Scientist: The target is an HMA domain-containing protein from Actinomycetota. Its site sets acidic side chains beside a phenylalanine and small nonpolar residues. How can a minibinder cover the greasy parts while satisfying the charges?

The target sequence: MSSDTIDLTVTGMTCTGCSGKVRSALESTPGVAQADVSHETGLARVTPDGTVPAEDLDFALDEAVEGAGYRVAAS

The starting binder: MSPMFRFIVEKYNKKIKAGDKEKAKKAAKVLVVGAIQSDDEEAKKTAMEAAEKYLKVVGDEEKLKKVKEAEKKAGGPKEALKGIKKVLNQ

Predicted starting complex, target first:
Amino acid sequence: MSSDTIDLTVTGMTCTGCSGKVRSALESTPGVAQADVSHETGLARVTPDGTVPAEDLDFALDEAVEGAGYRVAAS
Amino acid sequence: MSPMFRFIVEKYNKKIKAGDKEKAKKAAKVLVVGAIQSDDEEAKKTAMEAAEKYLKVVGDEEKLKKVKEAEKKAGGPKEALKGIKKVLNQ
């Protein structure tokens, strides 16, 4: 199975409620099929739905995380 | 209109005002895709306006003309947005 995911490192998540907010924001972003978010690792793994190229999604994903109240660590 | 769509509109407007053409273009592309998928007619109008404004700001008269032609030829806002998406991806 190909690895067609976008990985983000999110800082500031301390509980499952926090990761739920980030997951909901990411999944509400156009171009996103699903998001798997772990507050334990800080990893958000985003699966695009194919309507928006990954290079065009990075801005919107960063903004979705920030809109949820958290920050994306620079990689 | 969804909260996330509205939030992206807000960020798009901020990037346009700041002159960040690259991030404004990415935001406009995402808005167009979101509007194609939405049943919200206000969202469709907002996305079309954002795409036109972006092209006016960057001075791309050729693409702006193509966008306006797509809007005139479309049978409705969804088909217009699909044409706009193609123009923005050129």

Colleague: Every structure and binding effect here is computed, not measured. The binder starts with its first two helices against the site, offering nonpolar side chains for packing and lysines for the acids.

Scientist: Binder Phe7 touches target Glu63 and Gly67, Lys15 touches target Phe59, and loop residue Gly75 has no steady contact. Do tryptophan in place of Phe7, tyrosine in place of Lys15 and lysine in place of Gly75 make the binder less effective?

Colleague: No, it is predicted to be more effective, and becomes the parent sequence for subsequent mutations. Trp7 reaches target Glu66 and hydrogen-bonds to the Glu63 backbone. Tyr15 keeps the Phe59 contact and also bonds to Glu63, while Lys75 stays unengaged. Both rings plausibly help by combining packing with a hydrogen-bond donor, though neither is tested alone.

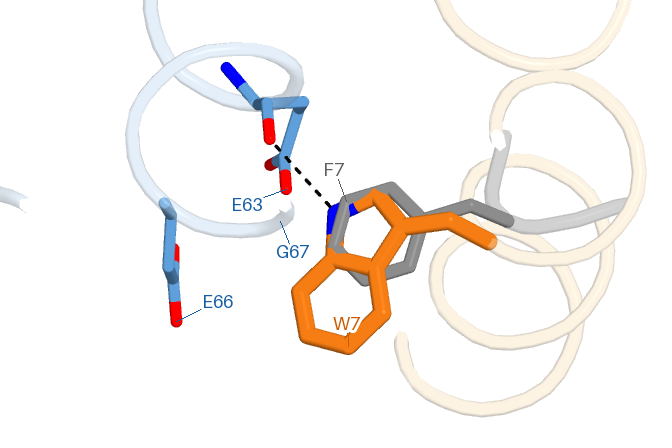
Tryptophan in place of Phe7 by target Glu63, Glu66 and Gly67, with the old side chain gray, the new orange and target residues blue. Only one of the repeated predictions is pictured each time, with dashes for its possible hydrogen bonds; the text goes by what most predictions agree on, which may be fewer bonds.

Scientist: Binder Met4, in helix 1, touches target Ala25, Ser28 and Ala64; Ala27, in helix 2, touches target Phe59. How would you classify binding with phenylalanine in place of Met4 and glutamine in place of Ala27?

Colleague: Greatly decreased in the prediction, with no reliable placement. Either larger side chain might crowd the interface.

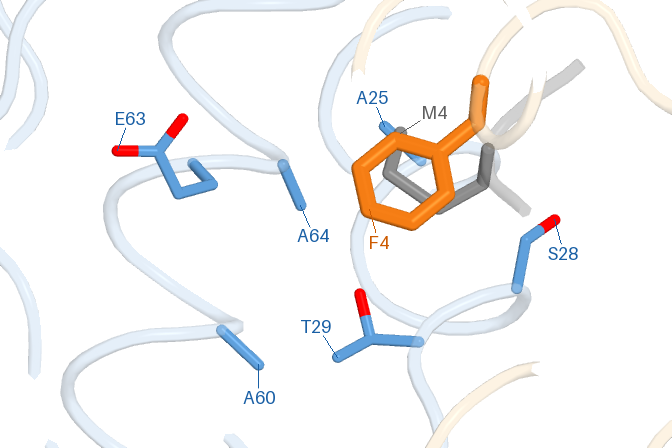
Phenylalanine in place of Met4, near target Ala25, Ser28 and Ala64.

Scientist: Binder Lys11 forms salt bridges with target Glu63 and Glu66, and Gln37 hydrogen-bonds to target Thr51. Is valine in place of Lys11, with methionine in place of Gln37, a gain or a loss?

Colleague: A predicted loss. Val11 rests against target Phe59 and Glu63, and Met37 finds no steady partner. Giving up those polar links probably costs more than the packing returns, even though binder Lys14 now pairs with Glu63.

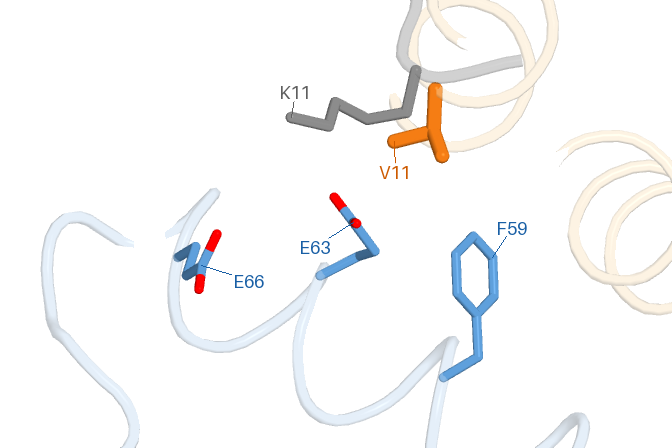
Valine in place of Lys11, near target Phe59, Glu63 and Glu66.

Scientist: Binder Gly34 only grazes target Pro30, while Met4 covers target Ala25 and Tyr15 bonds to target Glu63. Do glutamate in place of Met4, glycine in place of Tyr15 and leucine in place of Gly34 weaken or strengthen association?

Colleague: They sharply weaken predicted association, leaving no trustworthy pose. An acid on a largely nonpolar patch, a lost ring and added bulk could each contribute.

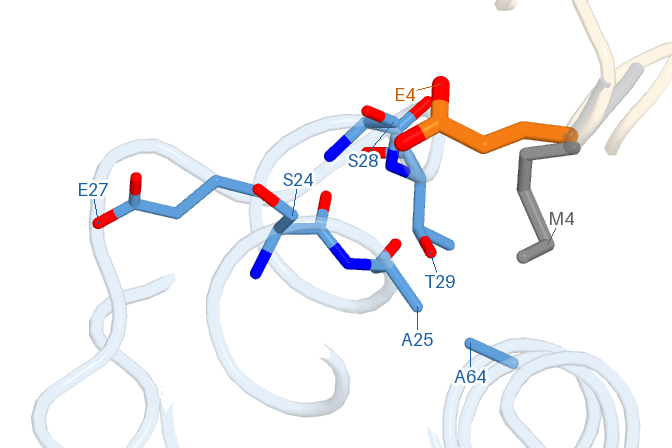
Glutamate in place of Met4, overlaid on the earlier pose near target Ala25 and Ser28.

Scientist: At the same contacts with target Ala25 and Phe59, do glutamine in place of Met4 and arginine in place of Ala27 make the binder less effective?

Colleague: Yes, far less, by prediction, and its placement is uncertain. Both put polar groups where nonpolar packing may be needed.

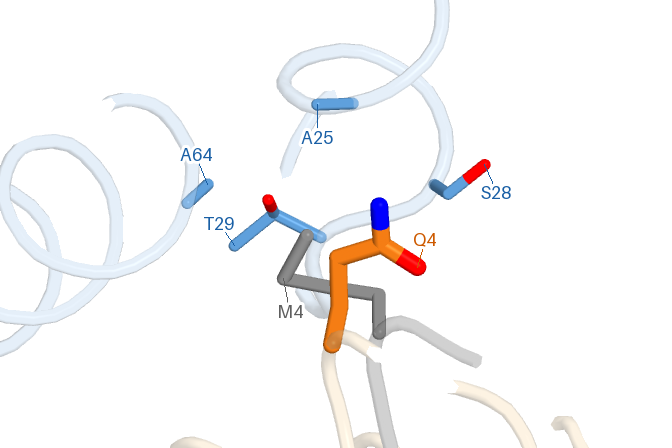
Glutamine in place of Met4, near target Ala25, Ser28 and Ala64.

Scientist: Binder Lys11 pairs with the target's glutamates, and Ala27 meets its phenylalanine. Classify the effect of phenylalanine in place of Lys11 and lysine in place of Ala27.

Colleague: Predicted binding is greatly decreased, without a dependable complex. A charge beside target Phe59 probably cannot replace the lost salt bridges.

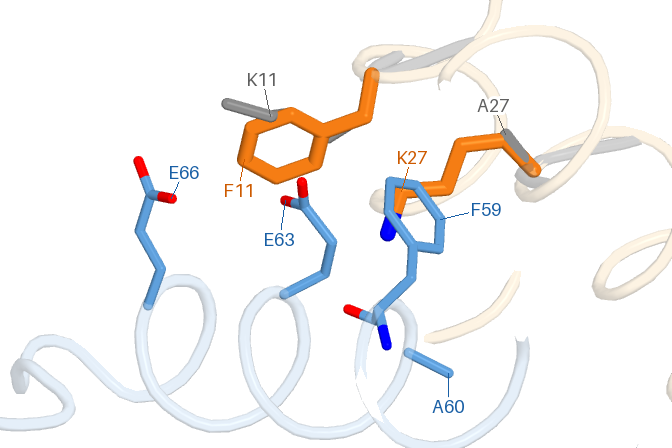
Phenylalanine in place of Lys11 and lysine in place of Ala27, overlaid on the earlier pose near target Phe59 and Glu63.

Scientist: Unlike the salt-bridged Lys11, binder Met48 in helix 3 has no steady target contact. Is arginine in place of Lys11, with isoleucine in place of Met48, a gain or a loss?

Colleague: A predicted gain, and this becomes the parent sequence. Arg11 keeps both bridges, to target Glu63 and Glu66, and Ile48 remains unengaged. Arginine's broad charged group suits carboxylates, but the unchanged contacts do not explain the gain.

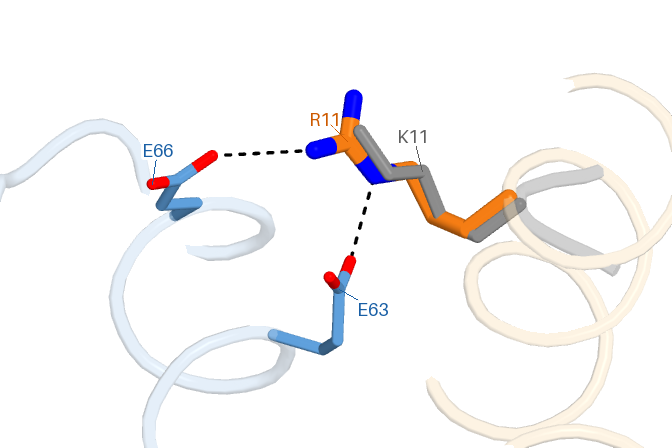
Arginine in place of Lys11, near target Glu63 and Glu66.

Scientist: Binder Arg11 now holds those glutamates, and Lys29 pairs with target Asp56. Do alanine in place of Arg11 and tyrosine in place of Lys29 weaken or strengthen association?

Colleague: They are expected to weaken it severely, and no clear pose emerges. The likely cost is removing charge pairs from both helices at once.

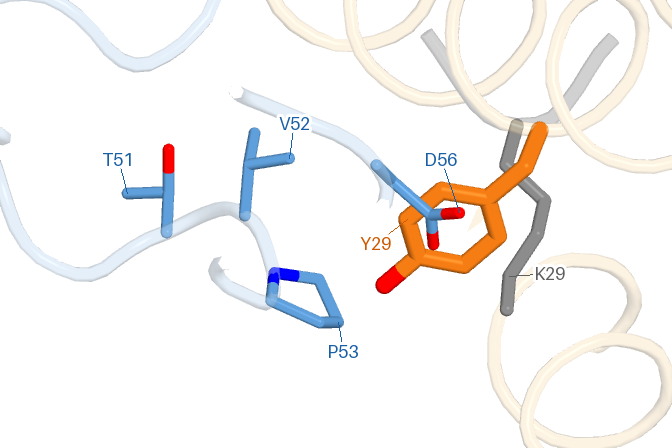
Tyrosine in place of Lys29, near target Pro53 and Asp56.

Scientist: Binder Tyr15 lies against target Phe59 and Glu63, and Val30 against target Pro30 and Ala60. Do histidine in place of Tyr15 and leucine in place of Val30 make the binder less effective?

Colleague: Yes, less effective as modelled. His15 keeps the hydrogen bond to Glu63 but loses the packing, while Leu30 trades target Pro30 for Val52 and Phe59. Either rearrangement may loosen the fit.

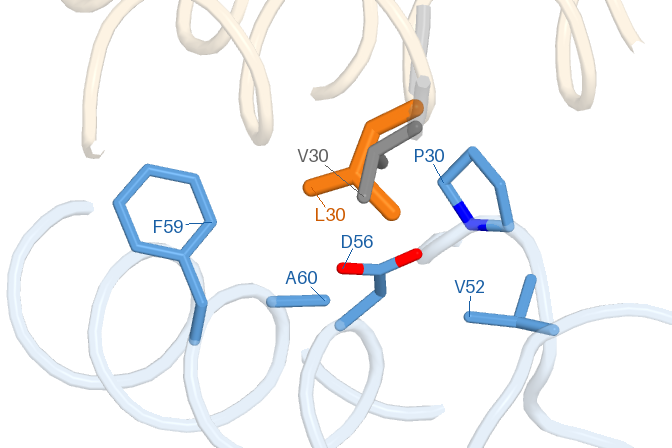
Leucine in place of Val30, near target Pro30, Val52 and Phe59.

Scientist: Binder Ile8 just brushes target Pro30, while Tyr15 and Ala27 meet target Phe59. Classify tryptophan in place of Ile8, asparagine in place of Tyr15 and tryptophan in place of Ala27.

Colleague: Computed binding is greatly decreased, with no convincing arrangement. Two bulky rings may overfill the interface, and asparagine offers less packing surface than tyrosine.

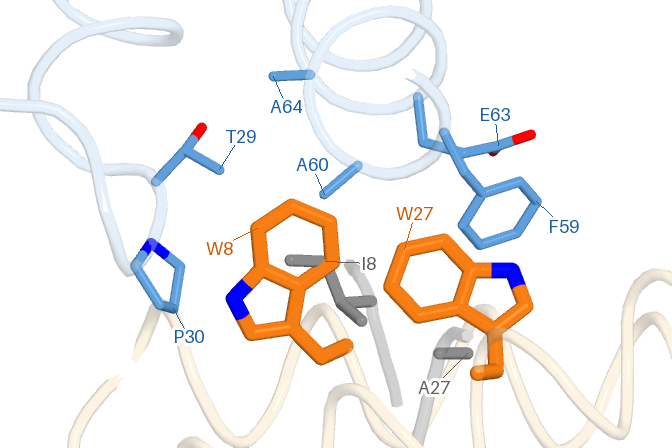
Tryptophans in place of Ile8 and Ala27, near target Pro30 and Phe59.

Scientist: Binder Lys26 pairs with target Glu55 and, like Ala27, touches target Phe59. Is valine in place of Lys26, with glutamine in place of Ala27, a gain or a loss?

Colleague: A large predicted loss, with the geometry unresolved. A missing salt bridge or an amide pressed against the ring could account for it.

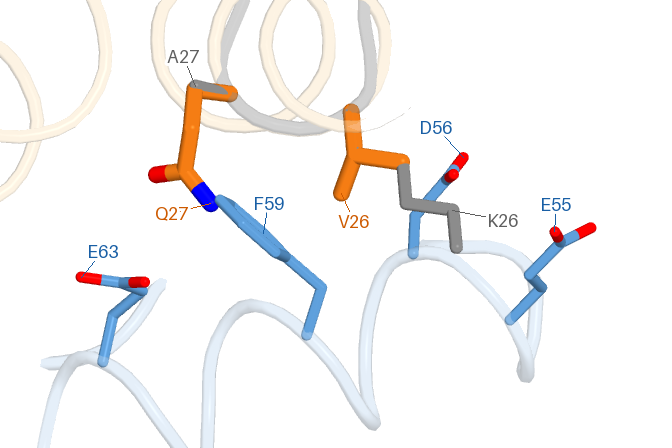
Valine in place of Lys26 and glutamine in place of Ala27, overlaid on the earlier pose near target Glu55 and Phe59.

Scientist: Binder Arg11 and Tyr15 share target Glu63, and Val30 covers target Pro30 and Ala60. Do lysine in place of Arg11, arginine in place of Tyr15 and alanine in place of Val30 weaken or strengthen association?

Colleague: They greatly weaken modelled association, and the binder sits differently. Arg15 takes over target Glu63 and Glu66, Lys11 moves to target Phe59, and Ala30 meets target Asp56 and Phe59. Pairing those glutamates is apparently insufficient when the surrounding packing changes.

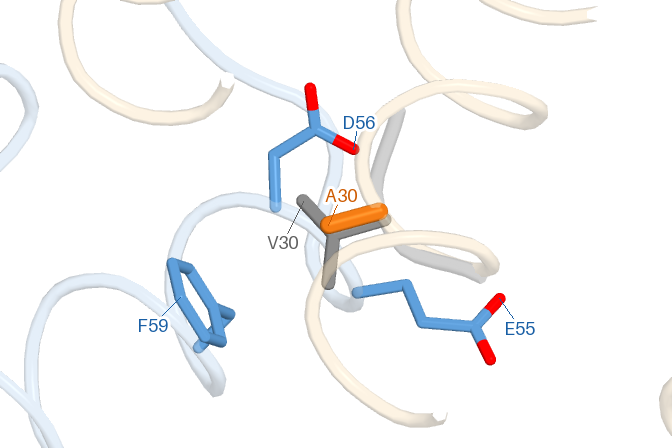
Alanine in place of Val30 near target Asp56 and Phe59, with the old binder overlaid on the new pose.

Scientist: Binder Asn89, in helix 5, skims target Pro53 and Asp56, while Arg11 bridges the glutamates. Do leucine in place of Arg11 and histidine in place of Asn89 make the binder less effective?

Colleague: Yes, much less, according to the prediction. Leu11 touches target Glu63 and His89 touches target Pro53, but both bridges vanish, and binder Trp7 and Tyr15 lose some packing. Arginine may help seat those neighboring rings.

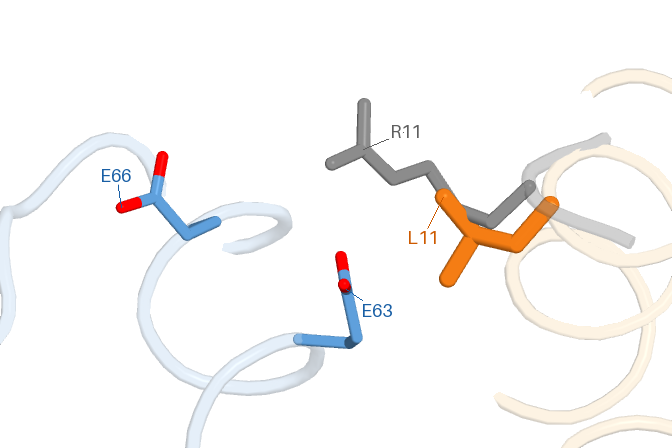
Leucine in place of Arg11, near target Glu63 and Glu66.

Scientist: Binder Arg11 and Lys26 both pair with target glutamates. Classify tyrosine in place of Arg11 with glutamate in place of Lys26.

Colleague: Expected binding is sharply decreased, with no credible pose. Two positive charges disappear, and the new acid probably repels target Glu55.

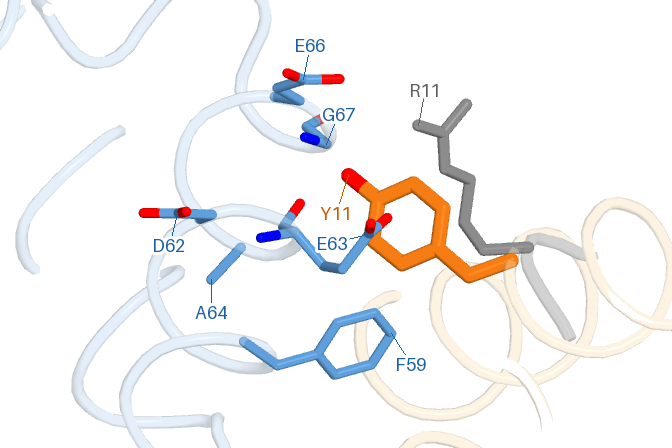
Tyrosine in place of Arg11, overlaid on the earlier pose near target Glu63 and Glu66.

Scientist: Binder Lys29 pairs with target Asp56, and Val33 touches target Pro30 and Val52. Is arginine in place of Lys29, with glutamine in place of Val33, a gain or a loss?

Colleague: Seemingly neither, by prediction, so the parent sequence stays. Arg29 adds a bridge to target Glu55, and Gln33 adds contact with target Thr51. The cost of stripping water from polar groups may offset these additions.

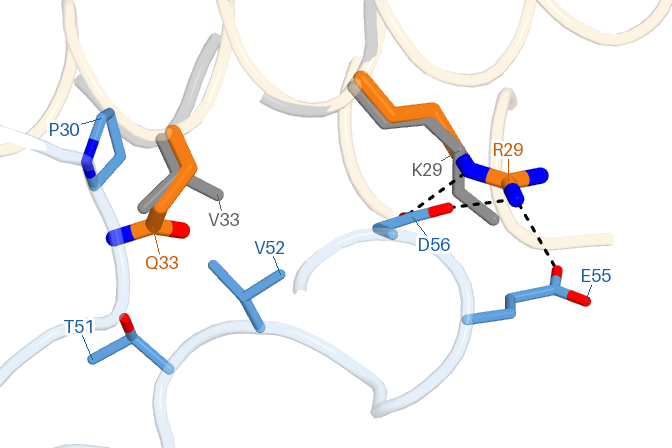
Glutamine in place of Val33 and arginine in place of Lys29, near target Thr51, Glu55 and Asp56.

Scientist: Binder Ile8 lightly touches target Pro30, Tyr15 hydrogen-bonds to target Glu63, and Ala27 rests on target Phe59. Do lysine in place of Ile8, phenylalanine in place of Tyr15 and arginine in place of Ala27 weaken or strengthen association?

Colleague: They greatly weaken predicted association, and the binder's position is in doubt. Phenylalanine lacks the hydroxyl that bonds to Glu63, and two long charged side chains probably fit poorly beside nonpolar Pro30 and Phe59.

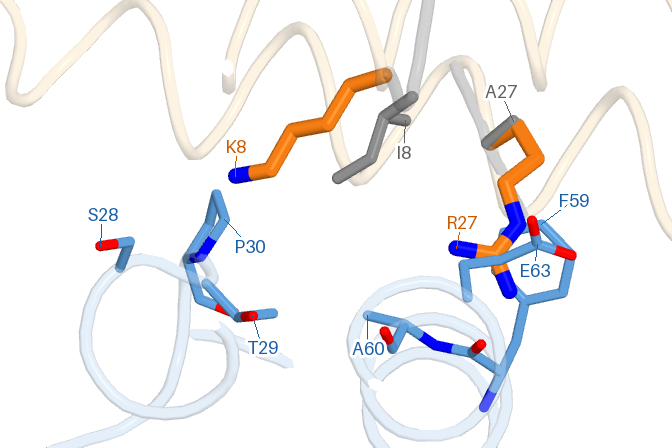
Arginine in place of Ala27 and lysine in place of Ile8, overlaid on the earlier pose near target Pro30, Phe59 and Glu63.

Scientist: Binder Met4 still touches target Ala25, Ser28 and Ala64, and Ala27 touches target Phe59. Do valine in place of Met4 and leucine in place of Ala27 make the binder less effective?

Colleague: No, it is computed to be more effective, and is carried forward as the parent sequence. Val4 trades target Ala64 for Thr29, and Leu27 stays on Phe59. Leucine may cover that ring more fully without polarity or tryptophan's bulk, though its contribution cannot be separated from valine's.

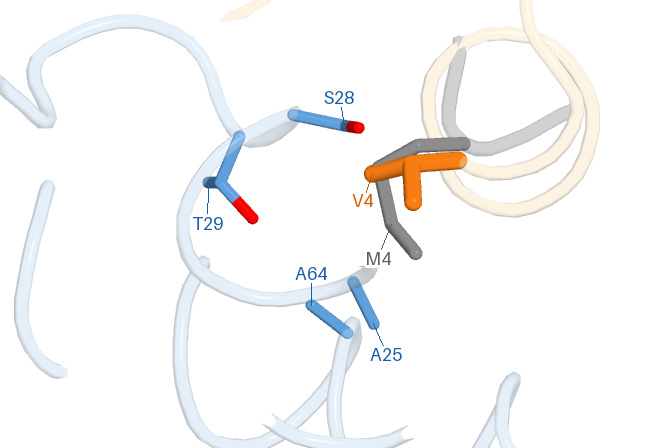
Valine in place of Met4, near target Ala25, Ser28 and Thr29.

Scientist: Binder Arg11 bridges target Glu63 and Glu66, while Lys26 pairs with target Glu55 and lies along Asp56 and Phe59. How would you classify binding with asparagine in place of Arg11 and serine in place of Lys26?

Colleague: Predicted binding is decreased. Asn11 hydrogen-bonds to target Glu63 and Ser26 to target Asp56, but short neutral donors seem poor substitutes for long charged side chains.

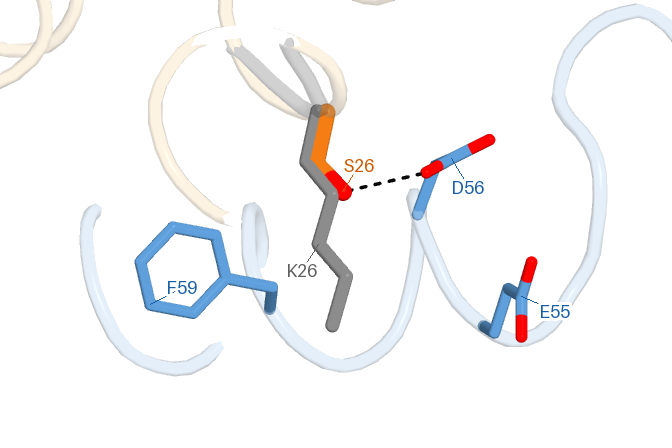
Serine in place of Lys26, near target Glu55, Asp56 and Phe59.

Scientist: Which design is best overall?

Colleague: The one carrying Val4, Trp7, Arg11, Tyr15, Leu27, Ile48 and Lys75. Its interface is confidently modelled, and its predicted binding is far better than at the start.

Its sequence: MSPVFRWIVERYNKYIKAGDKEKAKKLAKVLVVGAIQSDDEEAKKTAIEAAEKYLKVVGDEEKLKKVKEAEKKAKGPKEALKGIKKVLNQ

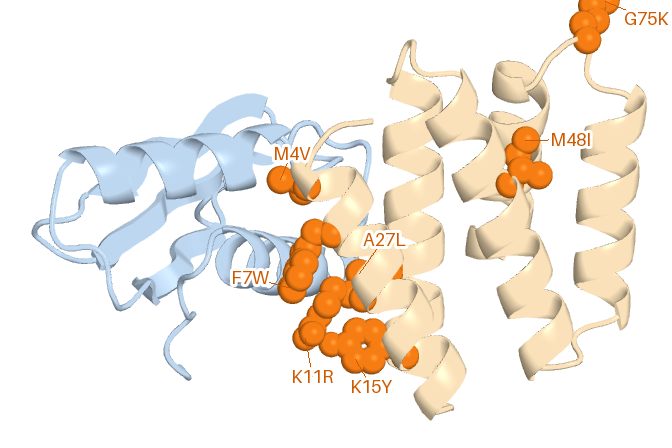
The final complex, with the target pale blue, the binder pale orange and side chains that differ from the start as orange spheres.

Scientist: What does this target want from a binder?

Colleague: The predictions favor nonpolar packing bordered by positive charge, although individual roles are inferred because every variant combines mutations. On binder helix 1, they favor a modest nonpolar residue at 4, hydrogen-bonding aromatics at 7 and 15, and arginine at 11 for target Glu63 and Glu66. On helix 2, they favor leucine at 27 against target Phe59, valine at 30 against target Pro30 and Ala60, and long positive side chains at 26 and 29 for target Glu55 and Asp56. They argue against polar residues at binder position 4, polar or very bulky ones at 27, replacing Tyr15, and giving up the positive charges that face the target's acids.